User: A 73-residue minibinder covers a surface of strands and loops on a glyoxalase superfamily protein from Actinomycetes. What does that surface offer?

Target: MSAEDRPHAEEVVPILRVRDAGVAVRWYARLGFVQQWEHRFEPGFPVFTEVARGRVRLYLSEHEGDARPDTLVYLRVADVDAVAAEFGVHPEQAPWGPELELRDPDGNRLRVGPVGA

Starting binder: SKFMERAKRRAEREIKKKKLPYRVEIKKDKKGNLYLEFIDLKTGKSATFPEIFLRKVGAKWAFKFLFKYLARR

Backbone model:
């Protein structure tokens, strides 16, 4: 059995509506997401793409009538203060650790809090 | 692969059901990655779906995007 044939864990992948995948990919890169692949039928047509940070995956879709705009996602990360520093924000201090909220270029909200709190 | 054969059969069912002038083939690119190629029998033009897109999105939903794309022509 090769390492690539391991059973996969169940997962949820949010699909976020974006107007411009290139802009969105660059914004999510500031959160440590790396684009994995993209698909477009031809130049000028909508893009569908995946970005990933470790095991956390998001789909970003330019397609109309699919993902709805203004989605809220909670992202748990190892180092919330590093995210806060990147975006120049002051996190709120909760009993379980620092928390903050970001808004992507398309109005999707990301609440960011600590793992293991 | 069994996944790509199933995706192709699903596409063929949709083509037949909608009486679309298309043929679908499983192809391999220069790097060895599989994709579906939809060939417009009237124009010879094609649209492609890489295996990774079909696996991540699901063939049903990927073909929904295809039909929307075709309607804009």
């Amino acid at each position: 059995m090769s390492a690539e044939d391991r059973p996969h864990a169940e997962e949820v992948v949010p699909i976020l509506r974006v107007r411009d995948a290139g802009v969105a990919v660059r914004w999510y890169a500031r959160l440590g997401f790396v684009q994995q692949w993209e698909h477009r039928f031809e130049p000028g047509f909508p893009v569908f793409t995946e970005v990933a940070r470790g095991r956390v995956r998001l789909y970003l879709s330019e397609h109309e009538g699919d993902a709805r705009p203004d989605t809220l996602v909670y992202l748990r990360v190892a180092d919330v203060d590093a995210v806060a520093a990147e975006f120049g924000v002051h996190p709120e201090q909760a009993p379980w650790g620092p928390e903050l909220e970001l808004r992507d270029p398309d109005g999707n909200r990301l609440r960011v809090g600590p793992v293991g709190a | 692969s069994k996944f790509m054969e199933r995706a192709k059969r699903r596409a063929e069912r949709e083509i037949k059901k909608k009486k679309l002038p298309y043929r679908v083939e499983i192809k391999k690119d220069k790097k060895g990655n599989l994709y579906l190629e939809f060939i417009d029998l009237k124009t010879g033009k094609s649209a492609t779906f890489p295996e990774i897109f079909l696996r991540k999105v699901g063939a049903k939903w990927a073909f929904k995007f295809l039909f929307k794309y075709l309607a804009r022509r």

Reply: It mixes aromatic rings with charges. The target's strands supply Trp37, His39, Phe48, Glu50, Arg57 and Tyr59, and its loops add Phe41, Glu42, Phe45, His63, Glu64 and Asp66. However reasonable they seem, all structures and binding effects here are computed, not measured.

User: With the starting binder as the reference, what comes of changing lysine 56 to arginine in helix 2 and lysine 64 to histidine in helix 3?

Reply: The pair is expected to hurt. Neither mutant nor reference can be placed reliably on the target, so contacts offer no explanation. Both substitutions are dropped.

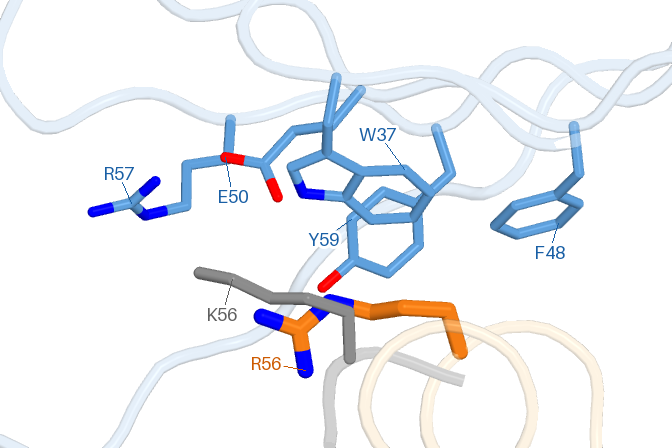
Lysine 56 to arginine, with the old side chain gray, the new one orange, and target Trp37, Phe48, Glu50, Arg57 and Tyr59 blue. Throughout, dashed lines are the polar contacts of just the one model drawn; the text goes by what most predictions agree on, which may be fewer bonds.

User: What about phenylalanine 49 to leucine, in strand 3?

Reply: This is predicted to boost binding greatly. The binder now takes up a well-defined position, with its Leu49 against target Phe41. Leucine is still hydrophobic but smaller, so it may fit where a rigid ring cannot. This mutant becomes the reference.

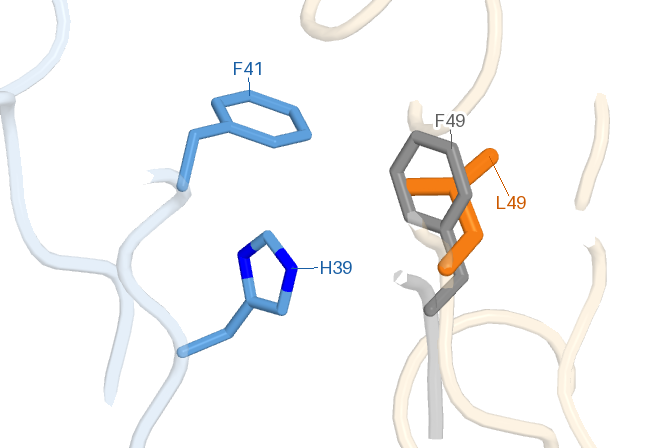
Phenylalanine 49 to leucine, with target His39 and Phe41.

User: And lysine 56 to arginine together with leucine 66 to isoleucine, in helix 3?

Reply: That mutant is expected to be a much weaker binder. Like the lysine, Arg56 touches target Trp37, forms a salt bridge with Glu50, makes a backbone hydrogen bond to Tyr59 and lies near the similarly charged Arg57. Binder residue 66 meets target Phe41 either way. These unchanged contacts neither explain the loss nor single out a substitution.

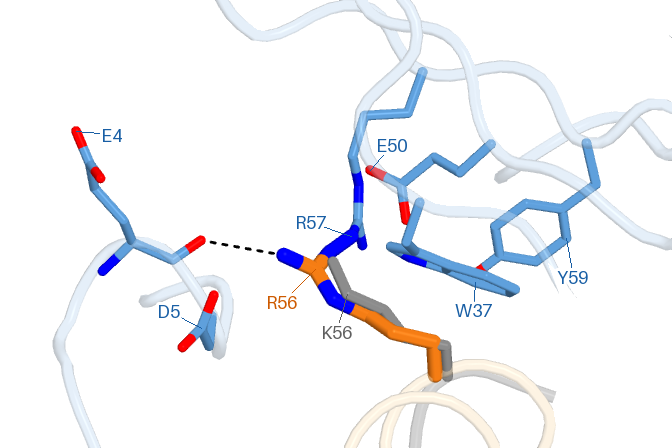
Lysine 56 to arginine, with target Trp37, Glu50, Arg57 and Tyr59.

User: How does proline 50 to leucine fare, in strand 3?

Reply: It is predicted to diminish binding sharply. Binder Pro50 rests against target His39, whereas the mutant has no dependable placement. Proline restricts the backbone, and may hold the shape needed just before helix 2.

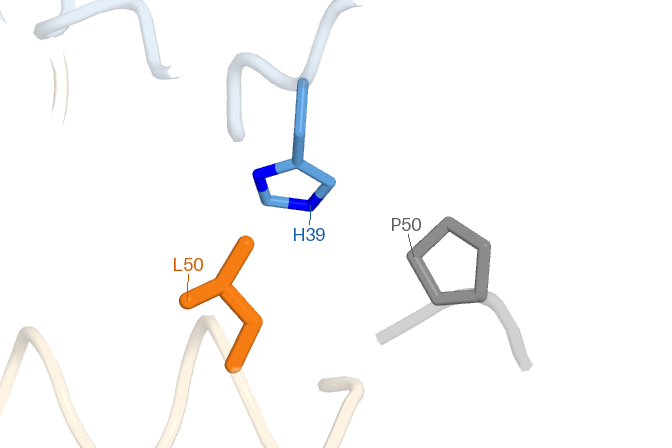
Proline 50 to leucine, overlaid on the reference's pose, with target His39.

User: What if leucine 49 goes to glutamine?

Reply: That is expected to hurt badly. Leu49 lies against target Phe41, but with glutamine the binder's position becomes uncertain. A polar amide is probably a poor partner for that ring. Given the phenylalanine result, the site seems to favor a medium-sized hydrophobic side chain.

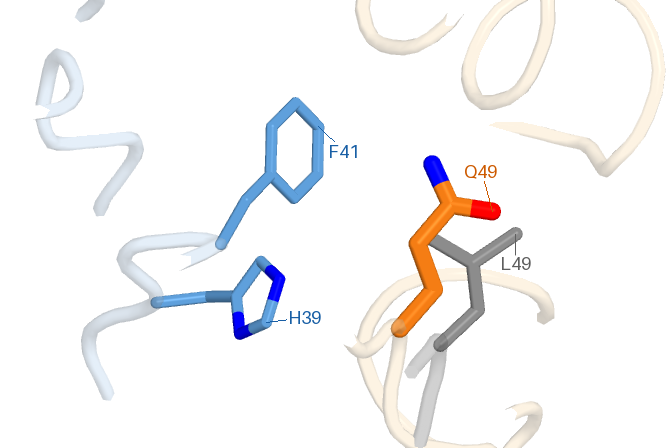
Leucine 49 to glutamine, with target His39 and Phe41.

User: Consider phenylalanine 53 to lysine in helix 2, plus arginine 72 to tyrosine in the terminal loop.

Reply: Together they are predicted to diminish binding greatly. In the reference, Phe53 nestles among target Trp37, His39 and Phe48, while Arg72 leans on target Phe45. The mutant has no clear binding position. Putting a charge into that aromatic cluster is a plausible cause, though the pairing leaves the blame unsettled.

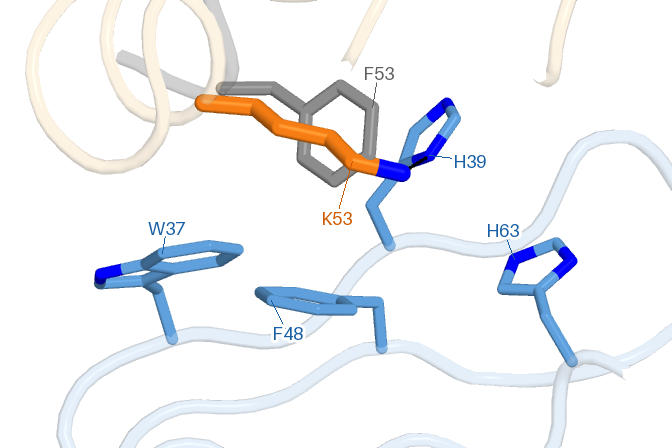
Phenylalanine 53 to lysine, with target Trp37, His39, Phe48 and His63.

User: What does phenylalanine 65 to tyrosine do, in helix 3?

Reply: Predicted binding stays about the same. Both rings contact target Phe41, Phe48, His63 and Asp66, and tyrosine adds a hydrogen bond to that aspartate. The bond may only repay the cost of taking polar groups out of water. The reference keeps phenylalanine.

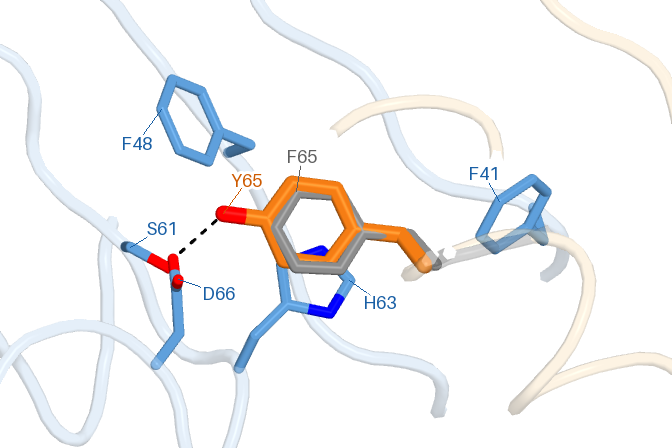
Phenylalanine 65 to tyrosine, with target Phe41, Phe48, His63 and Asp66.

User: And isoleucine 52 to glutamate, in helix 2?

Reply: A far weaker binder is expected. Ile52 sits against target Trp37, while glutamate loses that contact and merely grazes target Met1. The tryptophan's broad ring presumably prefers a hydrocarbon neighbor to a carboxylate.

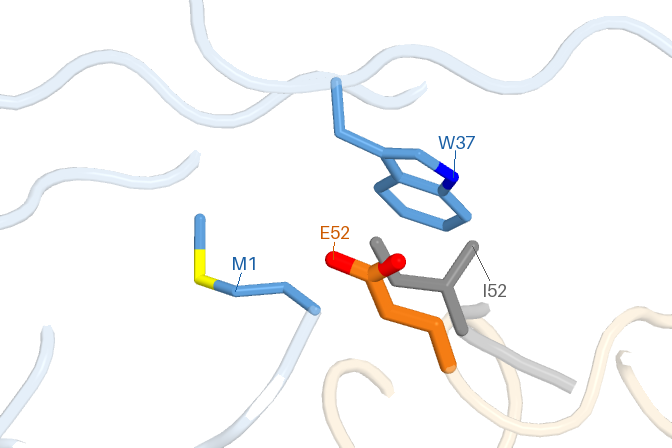
Isoleucine 52 to glutamate, with target Met1 and Trp37.

User: How about lysine 56 to tryptophan?

Reply: This substitution is expected to hurt severely. Lysine offers a flexible chain to target Trp37 and a positive charge to target Glu50, and with tryptophan no reliable arrangement emerges. A neutral ring cannot keep the salt bridge, and it may also be too bulky.

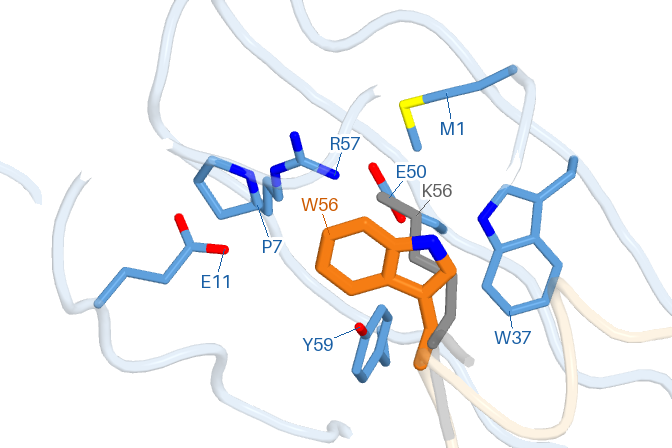
Lysine 56 to tryptophan, with target Trp37, Glu50, Arg57 and Tyr59.

User: What happens with leucine 66 to alanine?

Reply: It is predicted to boost binding. Both side chains reach target Phe41, so the contacts alone do not say why. Several binder residues gather around that ring, and a small methyl group might ease crowding. Ala66 joins Leu49 in the new reference.

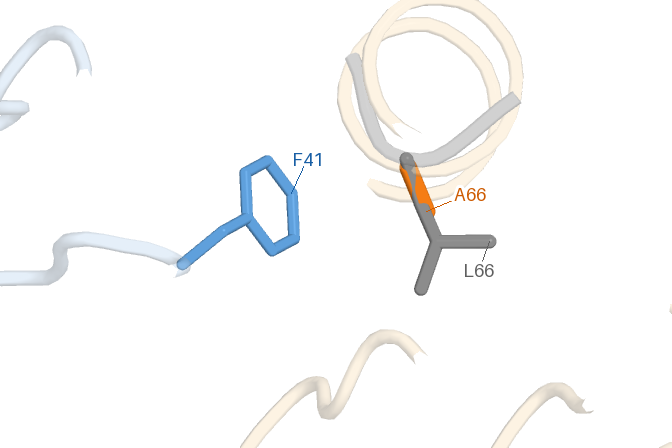
Leucine 66 to alanine, with target Phe41.

User: And threonine 48 to arginine, in strand 3?

Reply: That is expected to make little difference. Either residue forms a backbone hydrogen bond to target His39, which likely depends little on the side chain. Threonine stays.

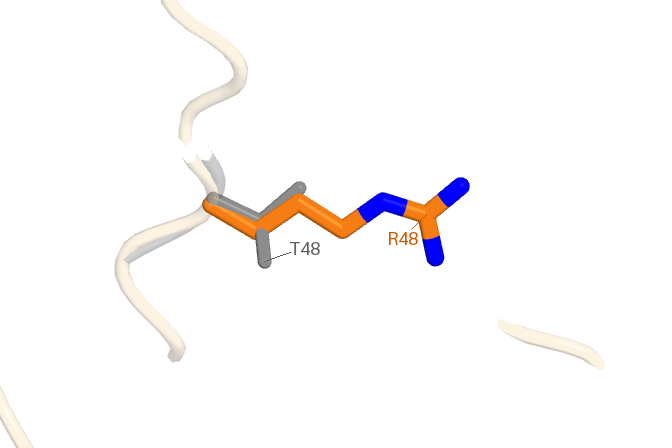
Threonine 48 to arginine, with no target residue near enough to draw.

User: What about valine 57 to methionine, in helix 2?

Reply: The mutant is expected to be a weaker binder. Valine and methionine both touch target Phe48, so no lost contact accounts for it. Compact valine may simply fit better than a longer, more flexible chain.

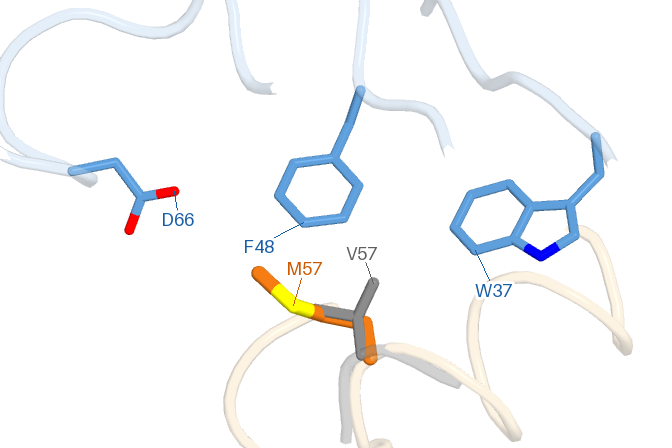
Valine 57 to methionine, with target Trp37, Phe48 and Asp66.

User: Suppose phenylalanine 65 to lysine is combined with arginine 72 to tyrosine.

Reply: The combination is expected to help. Lys65 keeps contact with target Phe41 and His63, gives up Phe48 and forms a salt bridge with Asp66. Tyr72 lies against target Phe45, as arginine does. Elsewhere, binder Lys68 loses its hydrogen bond to the backbone of target Glu64. The charge pair, the ring-to-ring contact or both could outweigh those losses, but neither substitution is tested alone. Both enter the reference.

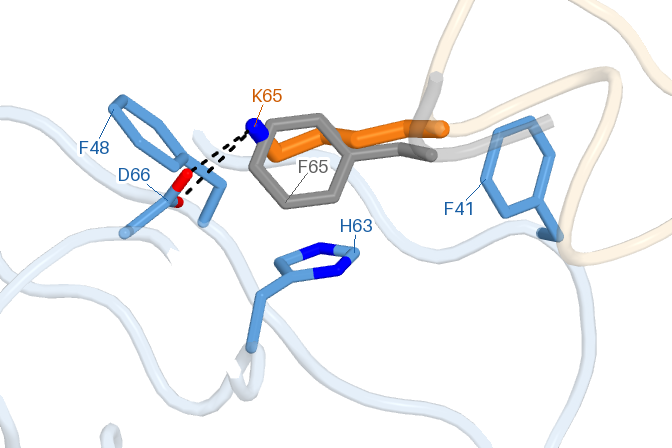
Phenylalanine 65 to lysine, with target Phe41, Phe48, His63 and Asp66.

User: How does tyrosine 69 to isoleucine compare, in helix 3?

Reply: It is predicted to diminish binding steeply. Tyr69 spans target Phe41, Glu42 and Phe45 and hydrogen-bonds to the glutamate. Isoleucine retains the phenylalanines but loses Glu42 entirely, suggesting that tyrosine's reach and hydroxyl matter along this loop.

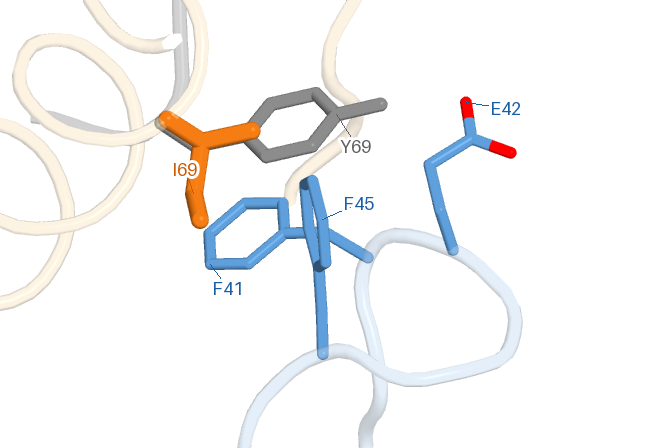
Tyrosine 69 to isoleucine, with target Phe41, Glu42 and Phe45.

User: What of alanine 47 to leucine, in strand 3, alongside isoleucine 52 to phenylalanine?

Reply: These are expected to hurt a great deal. Residue 47 keeps target Phe41 and adds Glu42, while residue 52 stays on target Trp37. Binder Trp61 gains contact with target Phe48 and His63, plus a hydrogen bond to Asp66. However, the binder loses its hydrogen bonds from Thr48 to target His39 and from Tyr69 to target Glu42, as well as its Lys65 salt bridge. Extra bulk at either position may shift the binder and break those polar links.

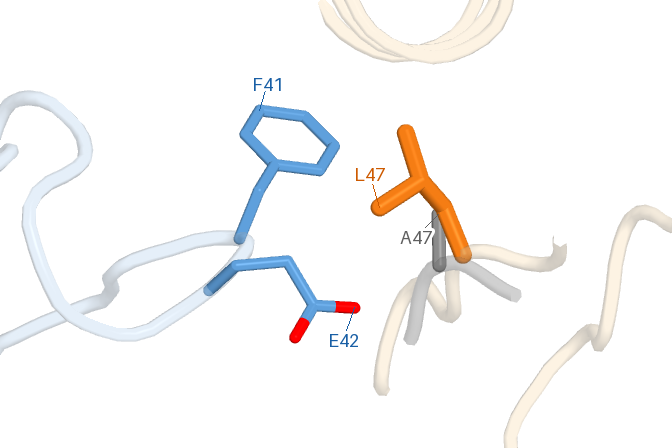
Alanine 47 to leucine, with target Phe41 and Glu42.

User: And phenylalanine 53 to tyrosine with tyrosine 69 to phenylalanine?

Reply: This exchange is predicted to diminish binding. Residue 53 still meets target Trp37, His39 and Phe48, and residue 69 still covers target Phe41, Glu42 and Phe45, but its hydrogen bond to Glu42 disappears. That loss is a reasonable explanation, although the added hydroxyl at 53 could also contribute.

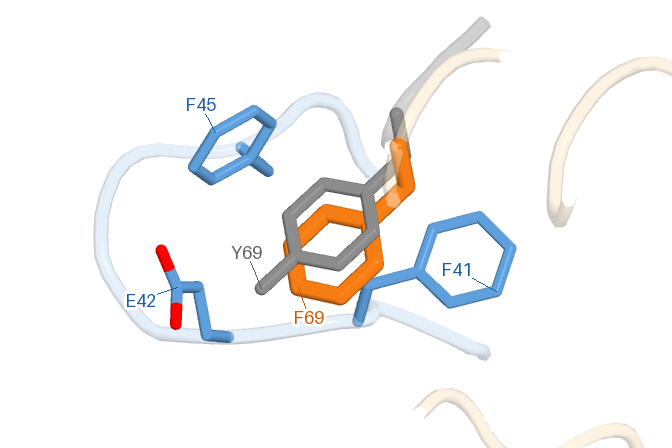
Tyrosine 69 to phenylalanine, with target Phe41, Glu42 and Phe45.

User: Which design ranks highest overall?

Reply: The current reference, which is expected to be a far stronger binder than the start and has a confidently modelled interface. It carries phenylalanine 49 to leucine, phenylalanine 65 to lysine, leucine 66 to alanine and arginine 72 to tyrosine.

Final binder: SKFMERAKRRAEREIKKKKLPYRVEIKKDKKGNLYLEFIDLKTGKSATLPEIFLRKVGAKWAFKKAFKYLAYR

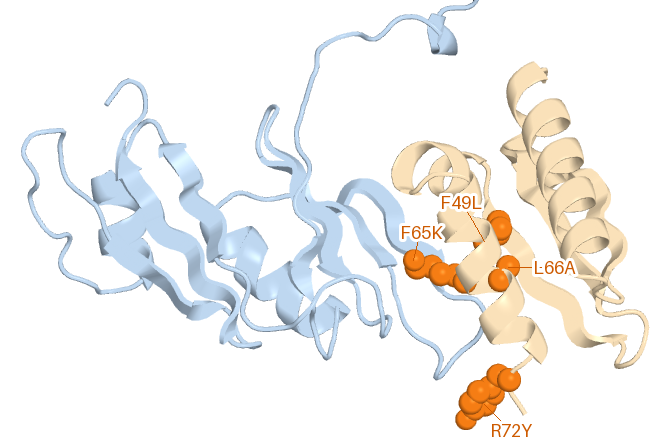
The whole final complex, with the target pale blue, the binder pale orange and side chains that differ from the start as orange spheres.

User: So what does this target want from a binder?

Reply: The predictions favor closely fitted hydrophobic side chains on its aromatic rings. Around target Phe41, that means a medium-sized Leu49 and a small Ala66, with Ala47 alongside. Across target Trp37, His39 and Phe48, it means the binder's Pro50, Ile52, Phe53 and Val57, supported by a backbone hydrogen bond from position 48, where threonine and arginine both serve.

The favored design also gives the target's acids partners: binder Lys56 for Glu50, Lys65 for Asp66 and Tyr69 for Glu42. Its Tyr72 covers target Phe45, though the evidence supports Lys65 and Tyr72 only as a pair.

On the binder, the predictions argue against glutamine or phenylalanine at 49, leucine at 50, glutamate at 52, tryptophan at 56, methionine at 57 and isoleucine at 69. Paired substitutions also cast doubt on a charge at 53, arginine at 56 and added bulk at 47 or 52. Fit and well-matched polar partners appear to count for more than larger side chains.